Biochemist: How does a small protein grip a surface crowded with arginines and lysines, whose flexible, charged side chains are already comfortable in water? That is the problem at this site on an OmpR/PhoB-type domain-containing protein from Paenibacillus.

The target sequence is: MNEHKIYLRENCFIDFKKSIFMKKDLPCALTQNEIRLLELLTANSGQIVTYTALLAIFYDEIESRNLHVHMSRLRKKIEEVPRKPINLLSVRGIGYILVVQDPEIQRCAK

The starting design, an 89-residue minibinder, is: GFMDMLDEQRETLNPNTPEAFLKMAEKHVPEATREDRENFPDYLDFIINEAADEMEENGASEEEVEAFRKKMDEIKETISGKMDAYLNQ

Predicted complex (target, then binder):
Amino acid sequence: MNEHKIYLRENCFIDFKKSIFMKKDLPCALTQNEIRLLELLTANSGQIVTYTALLAIFYDEIESRNLHVHMSRLRKKIEEVPRKPINLLSVRGIGYILVVQDPEIQRCAK
Amino acid sequence: GFMDMLDEQRETLNPNTPEAFLKMAEKHVPEATREDRENFPDYLDFIINEAADEMEENGASEEEVEAFRKKMDEIKETISGKMDAYLNQ
Repeated sequence: MNEHKIYLRENCFIDFKKSIFMKKDLPCALTQNEIRLLELLTANSGQIVTYTALLAIFYDEIESRNLHVHMSRLRKKIEEVPRKPINLLSVRGIGYILVVQDPEIQRCAK
Repeated sequence: GFMDMLDEQRETLNPNTPEAFLKMAEKHVPEATREDRENFPDYLDFIINEAADEMEENGASEEEVEAFRKKMDEIKETISGKMDAYLNQ
């Protein structure tokens, strides 16, 4: 099991060591801010991460508008259809949830 | 500034207001910075997704939602182009 790889869905994973998202066979580079966001979201996978917690990654130097910009960009990298997300979900007025592939499946995969 | 106008429009954007949104955004193009230009498409995408989700919750058909998205995508490109023209003068 590659502990630095987190699968969001079949053949699509975050590689924290390489700072990339692998979309099947297509690597997408992740910025440092995107990595920090994904670290927090994956550590709390399936649970709401509040705007306050997410904004703290930026040392509270940005507003929620800027957070939504980052999340919109992140969806374009990690979602199959960014406008119909299945992994990075918004909970209006509260925060974001990252849904990852079932850990049992990840242990058995590739 | 320009992004503050977007925050205000976020509260009112719905299937009946794309033309009003376009007019308000055009009016505020001269206030846009290069940073605003960089962030605008992604922030508008977020706003569009919020409005589309609300449409679905209120029973809008897939066709209605896609028509709204298409119209707003066209507006996004139009406003981006106007911001480019203004910032490069």

Structural biologist: All the structures and outcomes here are computed predictions, with no experimental test behind them. At the start, the binder's helix 3 lays Asn39, Asp42, Tyr43 and Phe46 along a target helix bearing Arg65, His68, Val69 and Arg73. Binder helix 1 also meets target Arg65, while helix 4 reaches a target loop at Arg83. Each trial edits the running best.

Biochemist: After M3L, Y43M, F46V and N49L, how well does it bind?

Structural biologist: Far less well than before, by prediction. Binder Met43 keeps target His68 but loses the tyrosine's packing against Arg65 and Val69. Binder Leu3 only grazes target Arg65, and binder Asp7 loses its salt bridge there. New contacts, including binder Leu49 against target Arg75 and Pro85, apparently cannot compensate, though no edit can be blamed individually.

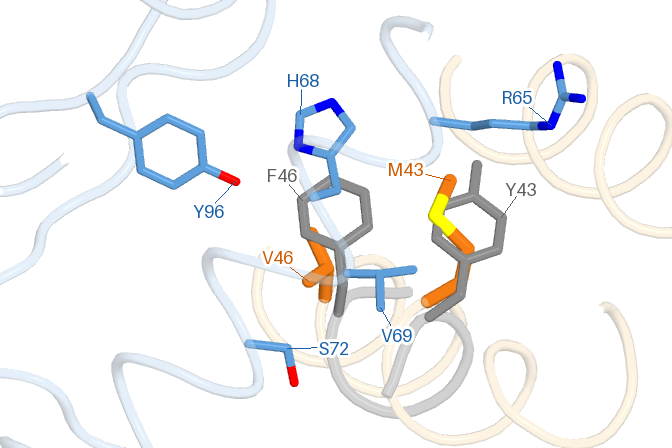
Y43M and F46V near target Arg65, His68, Val69 and Ser72, with old side chains gray, new ones orange and target residues blue. Only one of the repeated predictions is pictured each time, with dashes for its possible hydrogen bonds; the discussion ignores those that don't recur across predictions.

Biochemist: How would F46L alone change the interaction?

Structural biologist: It would be expected to weaken it greatly. Binder Phe46 rests against target His68, and with leucine no reliable bound arrangement emerges. Leucine is also hydrophobic, so the flat aromatic ring may be what suits the histidine.

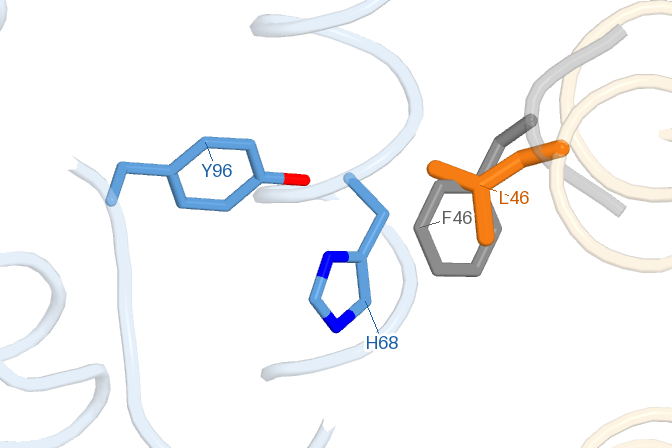
F46L beside target His68 and Tyr96.

Biochemist: What is the effect of N49D?

Structural biologist: Positive, in the predictions, and it is carried forward. On binder helix 3, Asn49 only brushes target Arg75, Pro82 and Arg83, whereas aspartate forms a salt bridge with Arg75. The likely advantage is a complementary charge with almost no change in size.

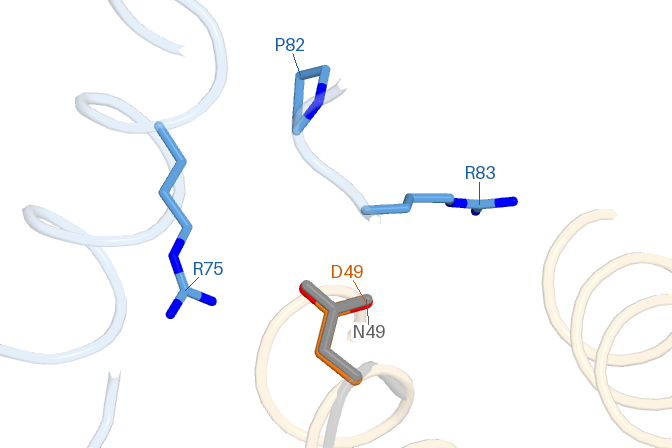
N49D beside target Arg75, Pro82 and Arg83.

Biochemist: Do M3W, N39M, P41Q and F46Q together strengthen binding?

Structural biologist: No, predicted binding gets much weaker. In the running best, binder Met3 lies against target Arg65, binder Asn39 touches target Val69 and hydrogen-bonds to Arg73, and binder Pro41 skims target Lys76. The variant cannot be placed with confidence, so its contacts are unknown. Losing the binder's Phe46 ring is a plausible contributor.

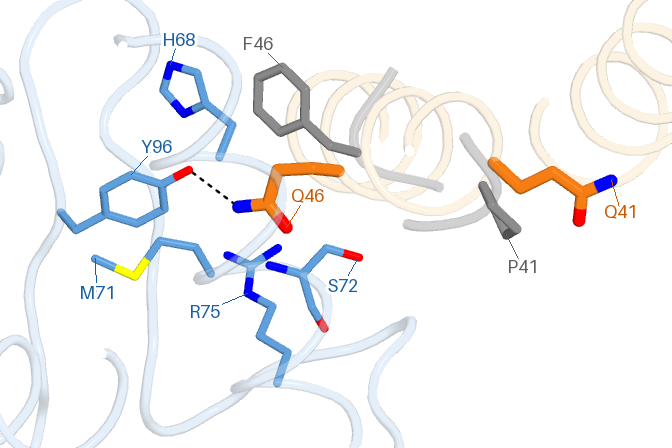
F46Q and P41Q near target His68, Ser72, Arg75 and Tyr96.

Biochemist: Compared with the running best, does a version with D7Q, N39E, D42I and K76E bind better?

Structural biologist: No, modelled binding declines sharply, with no dependable picture of the complex. The edits remove the charges that pair binder Asp7 with target Arg65 and binder Asp42 with target Arg73 and Lys76. That may outweigh any relief from reversing the binder's own Lys76, which sits near target Arg83.

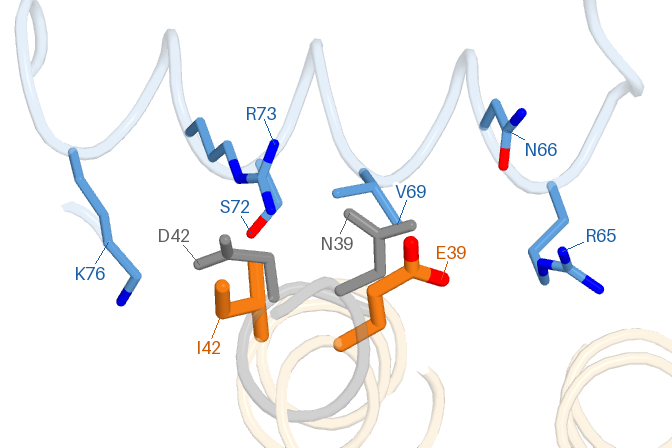
D42I and N39E near target Val69, Ser72, Arg73 and Lys76.

Biochemist: How well does it bind after E66D?

Structural biologist: Probably about as well as before, the predictions say, so the edit is not kept. In this background, neither acid at this position on binder helix 4 holds a lasting target contact, so shortening it presumably changes little.

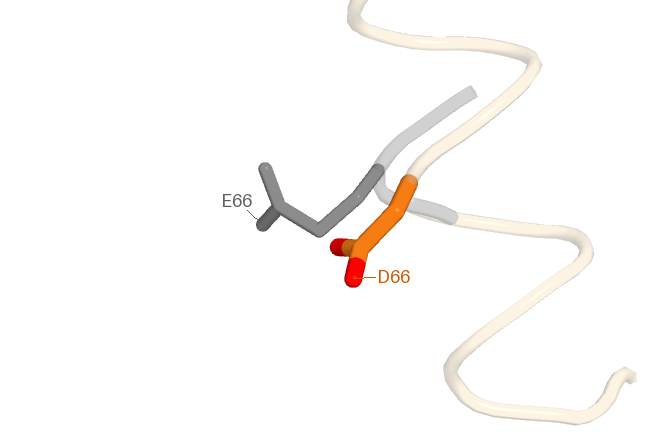
E66D, with no target residue close enough to be drawn.

Biochemist: What would D42Q do to the interaction?

Structural biologist: It is predicted to weaken it severely. Binder Gln42 still lies against target Val69 and Arg73 and keeps a backbone hydrogen bond with Ser72, but the aspartate's salt bridges to target Arg73 and Lys76 vanish. Negative charge seems to be what matters, which also fits the trial containing isoleucine here.

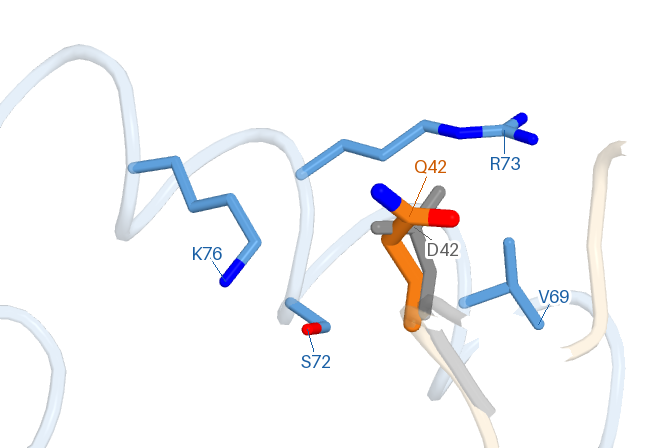
D42Q beside target Val69, Ser72, Arg73 and Lys76.

Biochemist: And the effect of D73Q?

Structural biologist: Negative, as computed. Asp73 on binder helix 4 pairs with target Arg83, while neutral glutamine finds no steady partner. Binder Glu66 picks up a salt bridge to that arginine, but it seems an inadequate replacement.

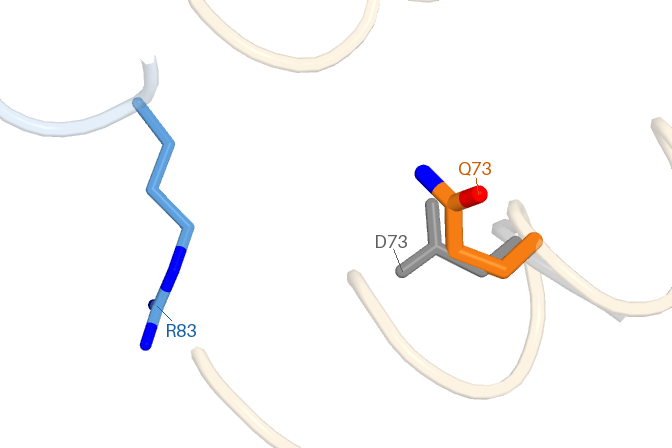
D73Q beside target Arg83.

Biochemist: Does D45L strengthen binding?

Structural biologist: No, binding is expected to get weaker. Binder Asp45, on helix 3, forms a salt bridge with target Lys76; leucine instead leans on target Arg83. Binder Asp49 gains a bridge to that arginine too, yet the lost pairing appears to count for more.

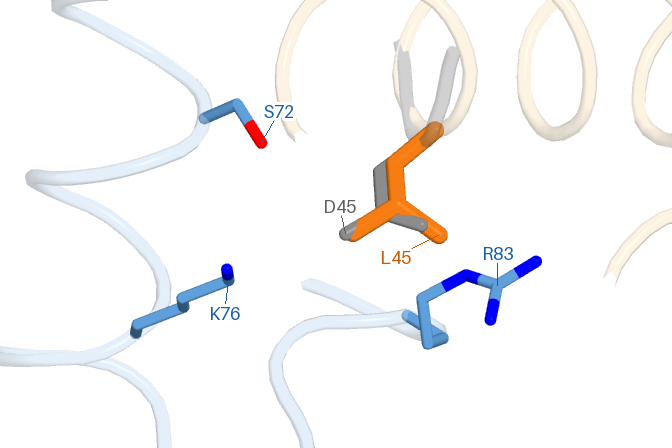
D45L near target Ser72, Lys76 and Arg83.

Biochemist: Does the version with D7E, E50H, E57Y and D73M improve on the running best?

Structural biologist: No, predicted binding declines steeply. Binder Glu7 keeps the salt bridge to target Arg65 but loses the packing. Binder His50 hydrogen-bonds to target Arg92, while binder Tyr57 and Met73 make no persistent contact. Losing the link from binder Asp73 to target Arg83 echoes D73Q, though its share of the damage is uncertain.

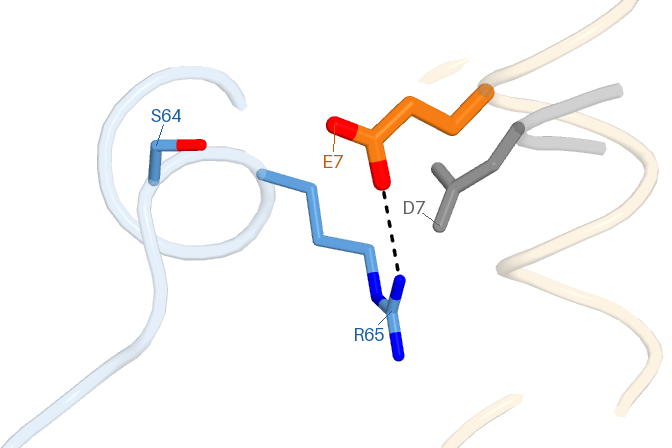
D7E beside target Ser64 and Arg65.

Biochemist: After D45T, how does the binder fare?

Structural biologist: It is predicted to bind less well. Binder Thr45 scarcely reaches target Ser72, and the bridge to target Lys76 is gone, as is that between binder Asp73 and target Arg83. Since a polar and a hydrophobic replacement both fall short, binder position 45 probably needs its charge.

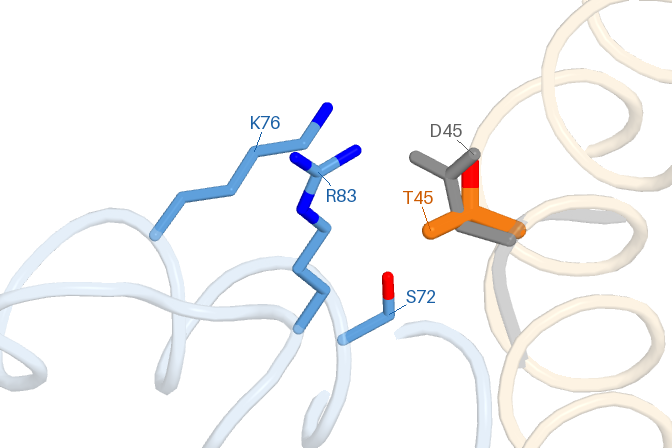
D45T near target Ser72, Lys76 and Arg83.

Biochemist: How would E50K change the interaction?

Structural biologist: It would weaken it, according to the predictions. Binder Glu50, on helix 3, has a backbone hydrogen bond with target Arg92, whereas lysine merely lies against that residue. Reversing the charge beside an arginine may be the cost, even though binder Glu57 gains a salt bridge to it.

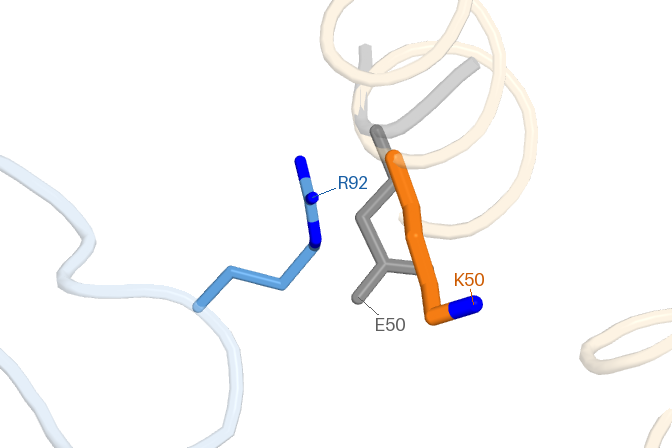
E50K beside target Arg92.

Biochemist: What is the verdict on R69W?

Structural biologist: Positive, as modelled, and it joins N49D in the running best. Binder Arg69, on helix 4, presses against target Arg83, putting like charges together. Tryptophan keeps the packing without the repulsion, and aromatic rings generally suit arginine's flat, charged end. That may explain the gain, although binder Glu62 and Glu66 also acquire salt bridges to target Lys84.

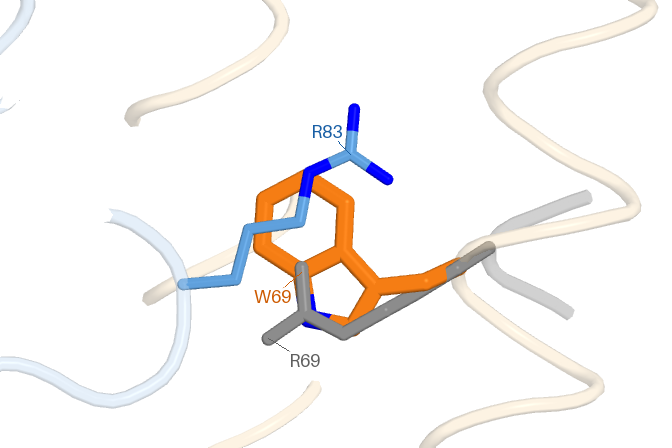
R69W beside target Arg83.

Biochemist: Do D53M, E54R, E66D and K70D strengthen binding?

Structural biologist: Yes, predicted binding strengthens, and all are carried forward. Binder Asp53 and Glu54 hardly touch target Arg92; Met53 and Arg54 both settle against it, the methionine also reaching target Ser90 and the arginine bringing a like charge close. Binder Asp66 keeps the bridge to target Lys84 and adds Arg83, which binder Asp70 also engages where lysine had no steady partner. Better packing and charge matching could both contribute, but their shares cannot be separated.

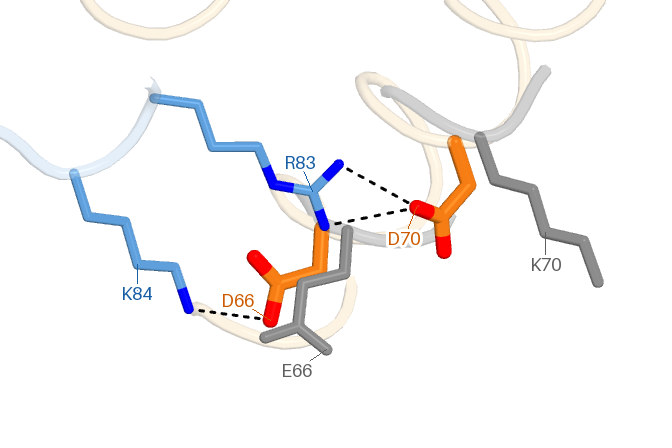
E66D and K70D beside target Arg83 and Lys84.

Biochemist: Against that running best, is binding improved with E38Y?

Structural biologist: No, computed binding is on a par, so glutamate stays. Binder residue 38, on helix 3, keeps its backbone hydrogen bond to target Arg73, a contact that needs no particular side chain. Tyrosine adds packing against the arginine without evident benefit.

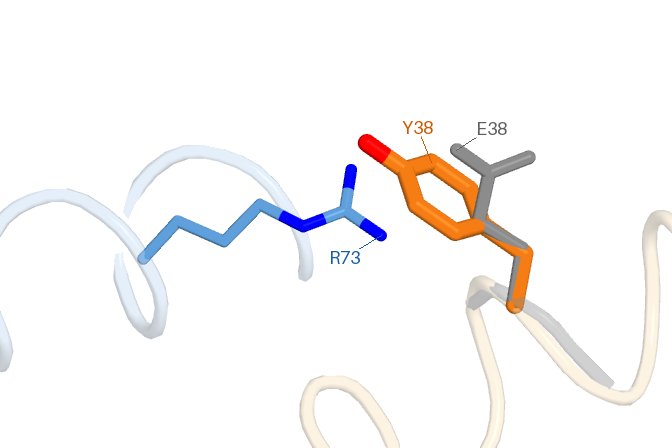
E38Y beside target Arg73.

Biochemist: After E38D, F46I, R54W and D70E, how well does it bind?

Structural biologist: Probably less well, going by the predictions. Binder Asp38 keeps the backbone bond, and binder Ile46 touches target His68 and Ser72. However, binder Glu70 loses the bridge to target Arg83, binder Trp54 only skims target Arg92, and binder Met53 and Glu57 lose their hold on that residue. Any of these losses, or the missing phenyl ring, could contribute.

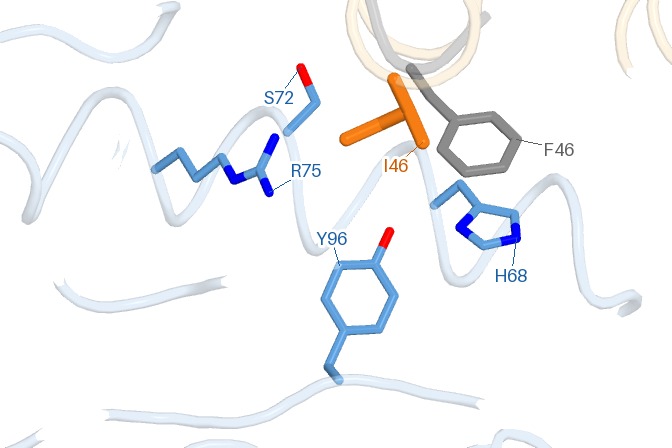
F46I near target His68, Ser72, Arg75 and Tyr96.

Biochemist: How would E62R alter the interaction?

Structural biologist: It is not expected to change it, and the edit is not kept. Binder Glu62, on helix 4, pairs with target Lys84, while arginine makes no stable contact. That bridge seems dispensable, perhaps because binder Asp66 also engages the lysine.

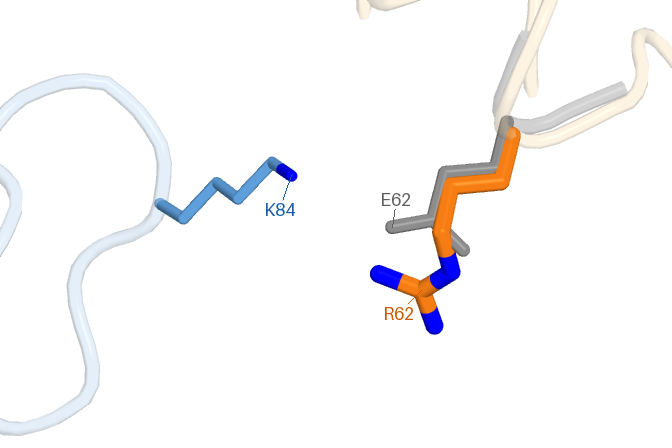
E62R beside target Lys84.

Biochemist: Briefly, what is the effect of F46N, E57N, E62T and D70L?

Structural biologist: Strongly negative, by prediction. Binder Asn46 still touches target His68 and adds a hydrogen bond to Tyr96, but the binder shifts on the target. Its positions 57, 62 and 70 lose their salt bridges to target Arg92, Lys84 and Arg83, respectively. Removing acids and the aromatic ring together plausibly explains the drop.

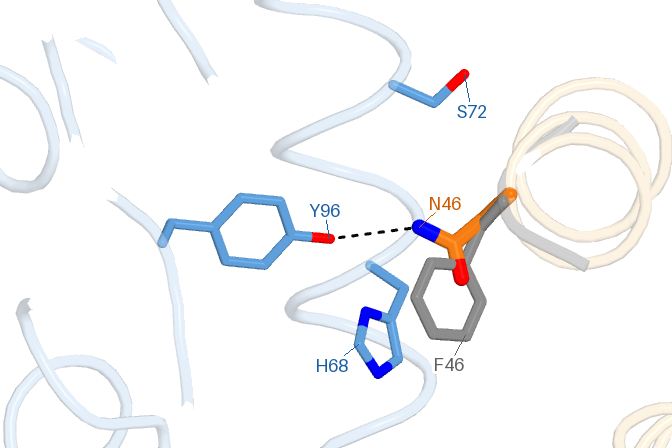
F46N near target His68, Ser72 and Tyr96.

Biochemist: Does E38D alone strengthen binding?

Structural biologist: No, modelled binding stays about the same, and glutamate remains. The shorter acid preserves the backbone hydrogen bond to target Arg73. This suggests that the earlier decline involving E38D owes more to its companion edits.

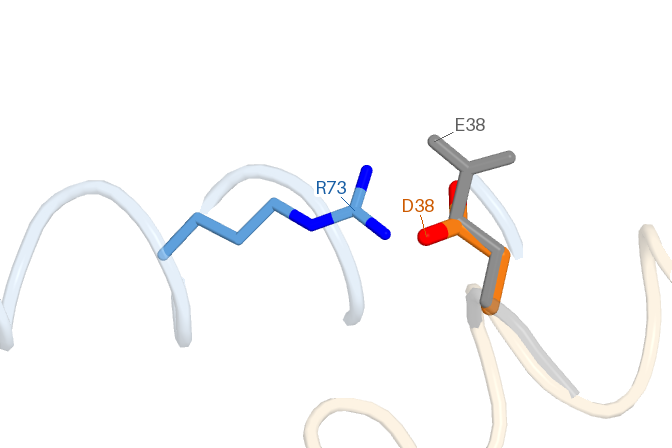
E38D beside target Arg73.

Biochemist: Which design is best overall?

Structural biologist: The one carrying N49D, D53M, E54R, E66D, R69W and K70D. It is predicted to bind far better than the start, with a confidently modelled interface.

Its sequence is: GFMDMLDEQRETLNPNTPEAFLKMAEKHVPEATREDRENFPDYLDFIIDEAAMRMEENGASEEEVDAFWDKMDEIKETISGKMDAYLNQ

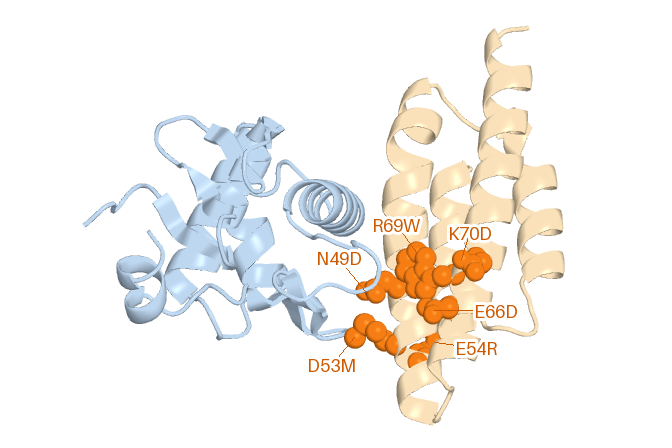
The whole final complex, with the target pale blue, the binder pale orange and side chains that differ from the start as orange spheres.

Biochemist: So what does this target want from a binder?

Structural biologist: The predictions favor well-placed acids around an aromatic patch. On binder helix 3, that means Asp42 facing target Arg73 and Lys76, Asp45 facing target Lys76, and Asp49 facing target Arg75. They favor keeping binder Phe46 against target His68: every variant replacing it fares worse, though only leucine is tried alone. Binder Asn39 and Tyr43 cover target Val69, and binder Met3, Asp4 and Asp7 meet target Arg65, but their individual importance is unresolved.

At target Arg83, the favored binder partners are an acid at 73 and tryptophan over arginine at 69. Binder Met53, Arg54, Asp66 and Asp70 are supported only as a group, while binder positions 38 and 62 tolerate the single edits tried. The predictions argue against neutralizing binder Asp42, Asp45 or Asp73, putting lysine at 50, or trading the ring at 46 for a smaller side chain.